Interviewer: What is the target, and where does the binder sit?

Designer: It is the Ig-like V-type domain of human hepatic and glial cell adhesion molecule. An 81-residue minibinder lays two helices across a patch of its strands and adjoining loops. All structures and binding effects here are computed estimates, untested by experiment.

Interviewer: The target sequence is: VNITSPVRLIHGTVGKSALLSVQYSSTSSDRPVVKWQLKRDKPVTVVQSIGTEVIGTLRPDYRDRIRLFENGSLLLSDLQLADEGTYEVEISITDDTFTGEKTINLTVD

The starting binder, our first baseline, is: SPLVDQFRRLARFAQDAFDNVDLENDEALERALRLLEGLLRKMERVARRVGDERERRELARILEGFREVLRMFAEQLARNQ

The two are predicted to dock like this:
Amino acid sequence: VNITSPVRLIHGTVGKSALLSVQYSSTSSDRPVVKWQLKRDKPVTVVQSIGTEVIGTLRPDYRDRIRLFENGSLLLSDLQLADEGTYEVEISITDDTFTGEKTINLTVD
Amino acid sequence: SPLVDQFRRLARFAQDAFDNVDLENDEALERALRLLEGLLRKMERVARRVGDERERRELARILEGFREVLRMFAEQLARNQ
């Protein structure tokens, strides 16, 4: 799975939104397994999905602030200072042996 | 091994998902059962493609552990109803 992004660093503003924009390509048309994490000493899972179907319960601090798109992009709304950091997406598709990975840095002022 | 690495990434995904299921919410539990069954079938297909027999057996043991957790979720759902 190949993941591309037009940006490596996003400058966000408290109370506004950040689009963590990515695209992926694969030799397979099967539904992707998608995971977004905020990378800290212990990674914080933002969202997990098969396609756009979210698995499990979102953390309370994300529940009303995130939207996952079919292309793998993540919209994070109502930005908080604590949202600052490095975000990683992993995308895996059953008929594609290699998992795609991409990181985007977010600053919040 | 790329296949073993892919399986281990899916296993971490499954573990995180299982840890975050709300057992008191029947709709969430039903949705989790459906999606996680699908995920375990994907993991099984990846494991079957591993050429080394010892590695396949180890991955099968990991899958068995996840299937047992999934069965516990189904039992919990039945008790809630």
């Amino acid at each position: 799975v190949n993941i591309t992004s037009p940006v490596r660093l996003i400058h966000g503003t408290v109370g506004k939104s950040a689009l963590l924009s990515v695209q992926y390509s694969s030799t397979s048309s099967d539904r992707p397994v998608v995971k977004w994490q905020l990378k800290r000493d212990k990674p914080v899972t933002v969202v997990q999905s098969i396609g756009t179907e979210v698995i499990g319960t979102l953390r309370p601090d994300y529940r009303d602030r995130i939207r996952l798109f079919e292309n793998g992009s993540l919209l994070l709304s109502d930005l908080q200072l604590a949202d600052e950091g490095t975000y990683e997406v992993e995308i895996s598709i059953t008929d594609d042996t290699f998992t795609g990975e991409k990181t985007i840095n977010l600053t919040v002022d | 091994s790329p296949l073993v690495d892919q399986f281990r990434r899916l296993a971490r995904f499954a573990q995180d998902a299982f840890d975050n299921v709300d057992l008191e919410n029947d709709e969430a539990l039903e949705r989790a059962l459906r999606l996680l069954e699908g995920l375990l079938r994907k993991m099984e297909r990846v494991a079957r493609r591993v050429g080394d027999e010892r590695e396949r057996r180890e991955l099968a043991r990991i899958l068995e552990g996840f299937r047992e957790v999934l069965r516990m979720f189904a039992e919990q759902l039945a008790r809630n109803q």

What does A17Q do? The binder's A17, in helix 1, rests against target I55.

Designer: Predicted affinity is far lower, and the mutant has no reliable pose. Glutamine may be too long for the space.

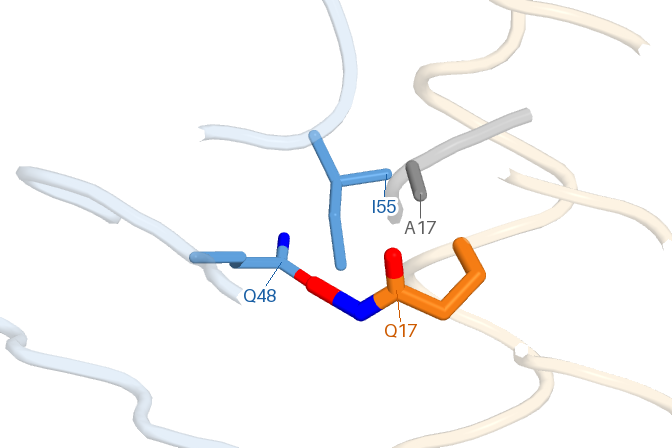
A17Q beside target Q48 and I55, with the old side chain gray, the new one orange and target residues blue. Each close-up shows one of several predicted models, with close polar atoms joined by dashes; some don't hold up in repeat predictions, and the text doesn't count them.

Interviewer: And D16M? This helix 1 aspartate hydrogen-bonds to target T45 and touches Q48.

Designer: Predicted binding is greatly reduced. The mutant cannot be placed with confidence, so I can only infer that this polar patch prefers a polar partner.

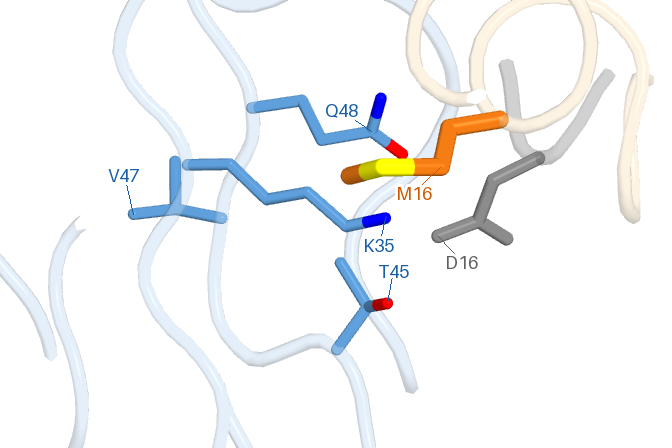
D16M, laid onto the earlier design's pose, with target K35, T45, V47 and Q48.

Interviewer: L23P changes a binder loop residue with no lasting target contact. What happens?

Designer: Predicted affinity is much higher, and this becomes the baseline. Proline makes no lasting contact either, but binder V21 now touches target G56, and binder A17 and D22 gain backbone hydrogen bonds with target Q48 and T57. Binder Q6, F13 and D16 lose contacts with target S92, S49 and T45, respectively. Proline restricts the backbone, so it may hold the loop in a useful shape.

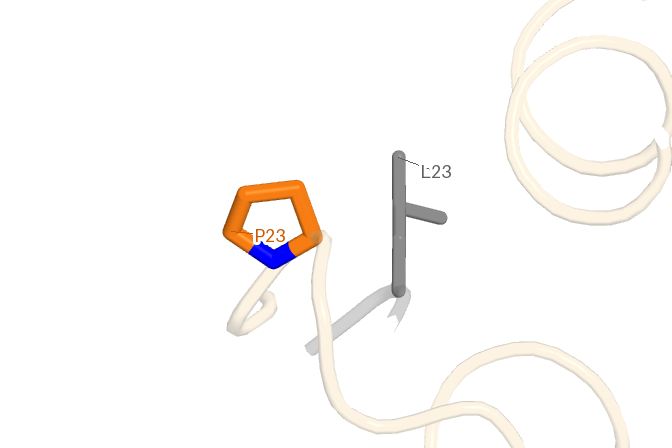
L23P, with no target residue close enough to draw.

Interviewer: What about L36V, in helix 2, where leucine leans on target I55?

Designer: Predicted binding is essentially unchanged, so leucine stays. Valine only grazes target I50 and I55, suggesting that leucine's full reach is dispensable.

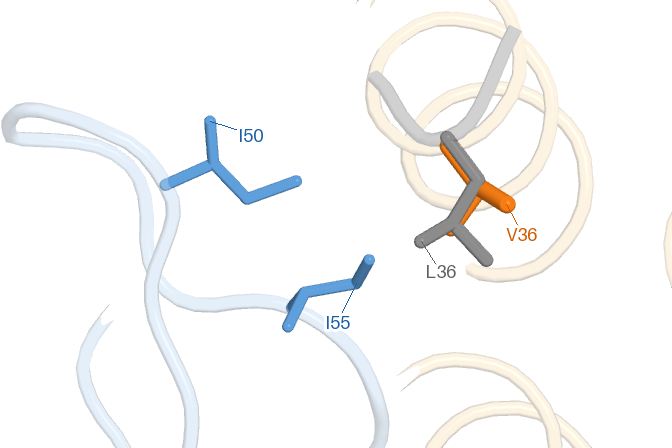
L36V with target I50 and I55.

Interviewer: The binder's loop residue V21 touches target G56. How does V21I fare?

Designer: It has lower predicted affinity. Isoleucine keeps no steady contact, and binder D22 loses its backbone hydrogen bond with target T57, among other shifts. The extra bulk may displace the loop.

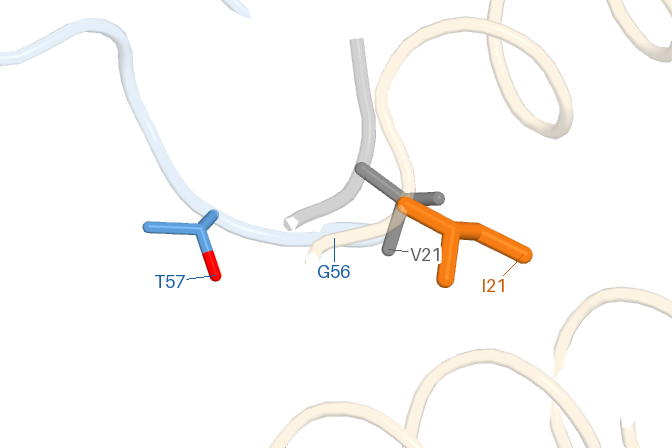
V21I with target G56 and T57.

Interviewer: Q6M replaces a helix 1 glutamine that touches target T97 and hydrogen-bonds to the backbone of I93 and D96. The result?

Designer: Predicted binding is improved, and the mutation joins L23P in the baseline. Methionine lies against target S92 and T94, while binder V46 also reaches T94. Nonpolar packing may be worth more here than hydrogen bonds, which must compete with water.

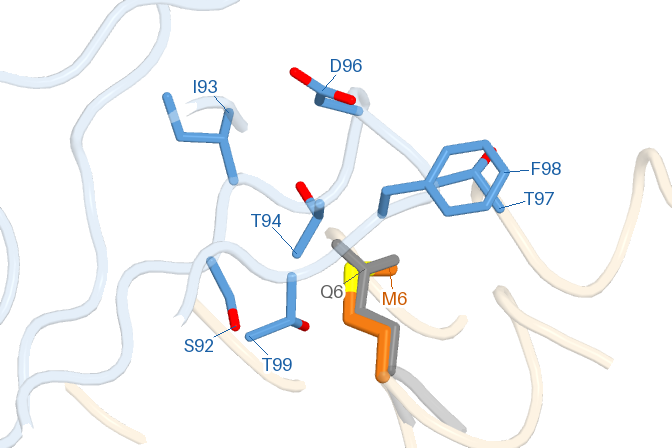
Q6M with target S92, I93, T94, D96 and T97.

Interviewer: And M6N, replacing that methionine against target S92 and T94?

Designer: Predicted affinity is lower, so methionine stays. Asparagine hydrogen-bonds to target T99 and the backbone of I93 and D96, but binder V46 leaves target T94. Both amides trail methionine, which supports a preference for nonpolar packing.

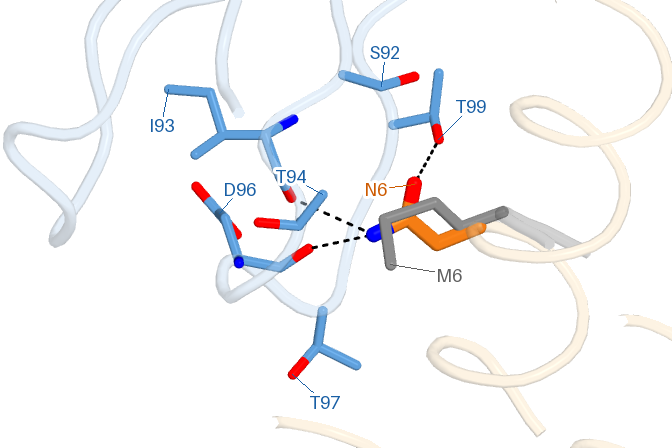
M6N with target S92, I93, T94, D96 and T99.

Interviewer: What does V21T do to the loop valine resting on target G56?

Designer: It leaves predicted binding about the same and is not kept. Threonine just brushes target G56 and T57, while binder N20 gains a backbone-to-backbone hydrogen bond with T57. Threonine is about valine's size and isoleucine is larger, so size may matter more than polarity.

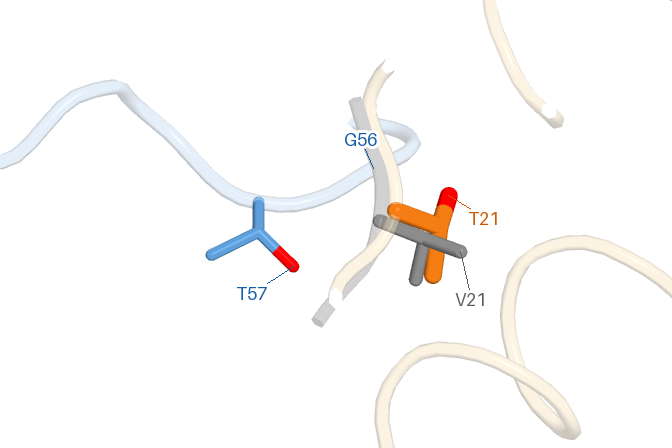
V21T with target G56 and T57.

Interviewer: In helix 1, R9 touches target T99 and forms salt bridges with E90 and E101. What about R9K?

Designer: Predicted affinity is similar, and arginine remains. Lysine keeps target T99 and the E101 bridge but loses E90. One salt bridge may be enough beside this acidic pair.

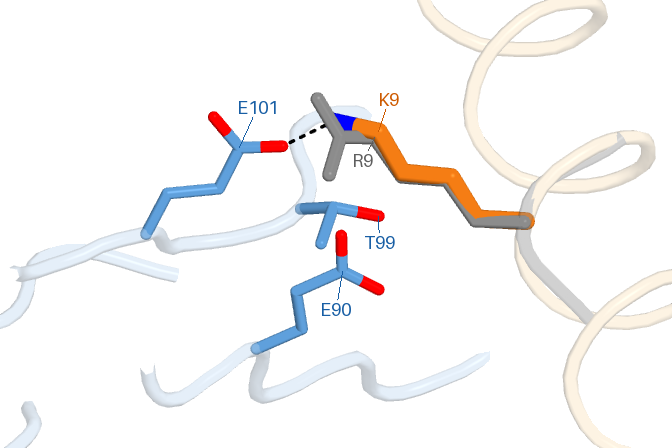
R9K with target E90, T99 and E101.

Interviewer: Its neighbor L10 sits against target V33. How does L10S turn out?

Designer: Predicted binding is reduced. Serine has no steady contact, and binder M6 loses target S92. A small polar side chain probably cannot cover the hydrophobic valine.

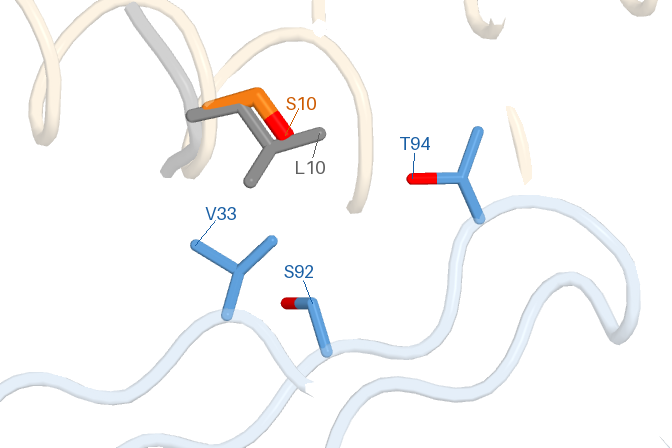
L10S with target V33, S92 and T94.

Interviewer: Binder A17 now has a backbone hydrogen bond with target Q48, besides touching I55. What does A17V give?

Designer: There is no real change in predicted binding, so alanine stays. Valine keeps both contacts and adds packing against target Q48. A compact branched side chain apparently fits.

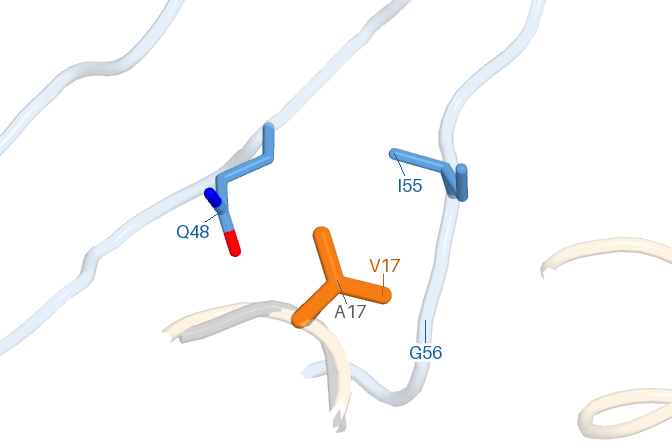
A17V with target Q48, I55 and G56.

Interviewer: And A17M, at the same alanine beside target Q48 and I55?

Designer: Here predicted affinity is lower. Methionine makes the same contacts as valine, but binder F13 loses target I55, binder V21 loses target G56, and binder D22 loses its hydrogen bond with target T57. The longer side chain may push its neighbors away.

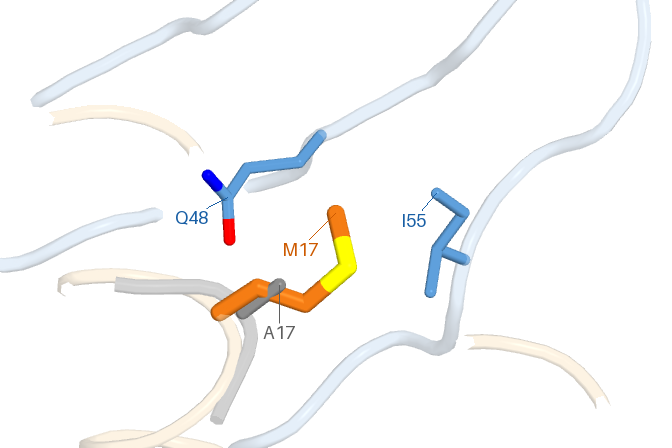
A17M with target Q48 and I55.

Interviewer: R45E reverses a charge in helix 2, where the baseline has no persistent target contact. Does it matter?

Designer: Predicted binding is effectively unchanged, and the mutation is not adopted. Glutamate also finds no steady partner, which may explain the tolerance.

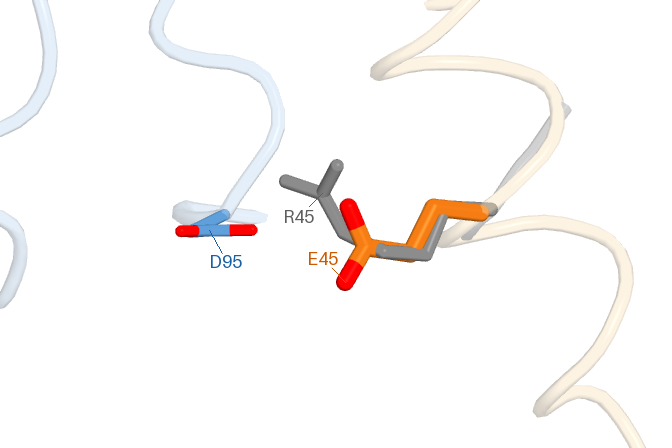
R45E with target D95.

Interviewer: What about A32S, at a helix 2 alanine touching target I55?

Designer: Predicted affinity holds level, so the baseline stands. Serine and binder R31 both gain hydrogen bonds to the backbone of target G56, while binder P2 and M6 lose target F98 and S92. Gains and losses may cancel.

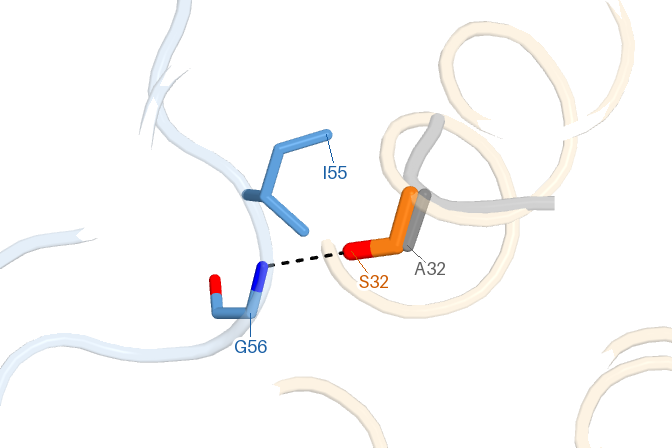
A32S with target I55 and G56.

Interviewer: A17Y puts an aromatic ring where alanine meets target Q48 and I55. What follows?

Designer: The mutant's predicted binding is reduced. Tyrosine contacts both and hydrogen-bonds to the backbone of target I55, but binder V21 and D22 lose target G56 and T57. As with methionine, bulk seems to cost the loop its hold.

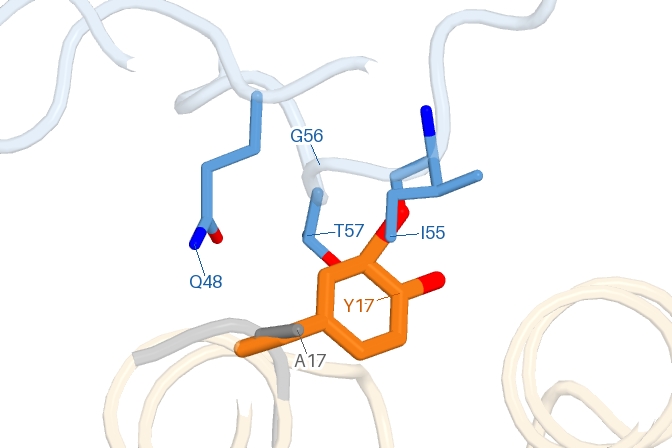
A17Y with target Q48, I55, G56 and T57.

Interviewer: In helix 2, V46 rests on target T94. How does V46R compare?

Designer: Predicted binding is about the same, and valine is retained. Arginine still touches target T94, probably through its nonpolar stem, and adds a hydrogen bond to T97 with no evident benefit.

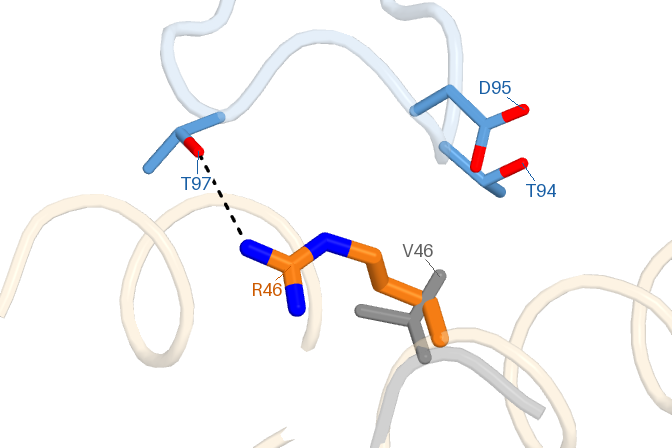
V46R with target T94, D95 and T97.

Interviewer: And A11L, at a helix 1 alanine without a steady target contact?

Designer: Predicted affinity hardly moves, so alanine stays. Leucine does not engage the target either, so the position probably lies outside the interface.

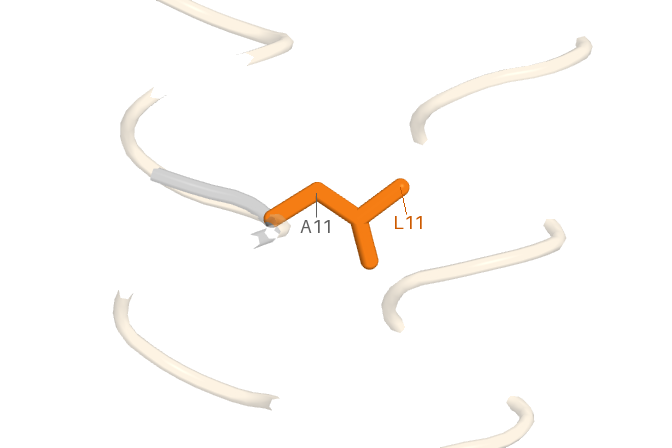
A11L, with no target residue near enough to draw.

Interviewer: Which design is best overall?

Designer: Q6M+L23P, with far higher predicted affinity than the start and a confidently modeled interface. Its sequence is: SPLVDMFRRLARFAQDAFDNVDPENDEALERALRLLEGLLRKMERVARRVGDERERRELARILEGFREVLRMFAEQLARNQ

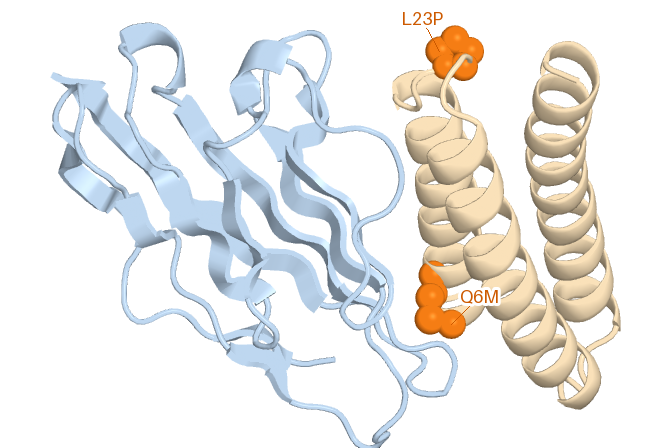
The final complex, with the target pale blue, the binder pale orange and the Q6M+L23P side chains as orange spheres.

Interviewer: So what does this target want from a binder?

Designer: The predictions favor nonpolar side chains on helix 1: methionine at 6 against target S92 and T94, and leucine at 10 on target V33. Binder F13, never mutated, spans target V33, K35, Q48, I50 and I55. Alongside, arginine or lysine at 9 pairs with target E101, and aspartate at 16 forms a salt bridge with target K35 in the final model.

They also favor a compact residue at 17, a valine-sized one at 21 and proline at 23, apparently keeping the binder's loop against target G56 and T57. Helix 2 adds contacts with target D30, E53, I55 and T94 and tolerates the mutations tried there. For predicted affinity, avoid long or bulky side chains at 17, isoleucine at 21, methionine at 16, and polar replacements like asparagine at 6 or serine at 10.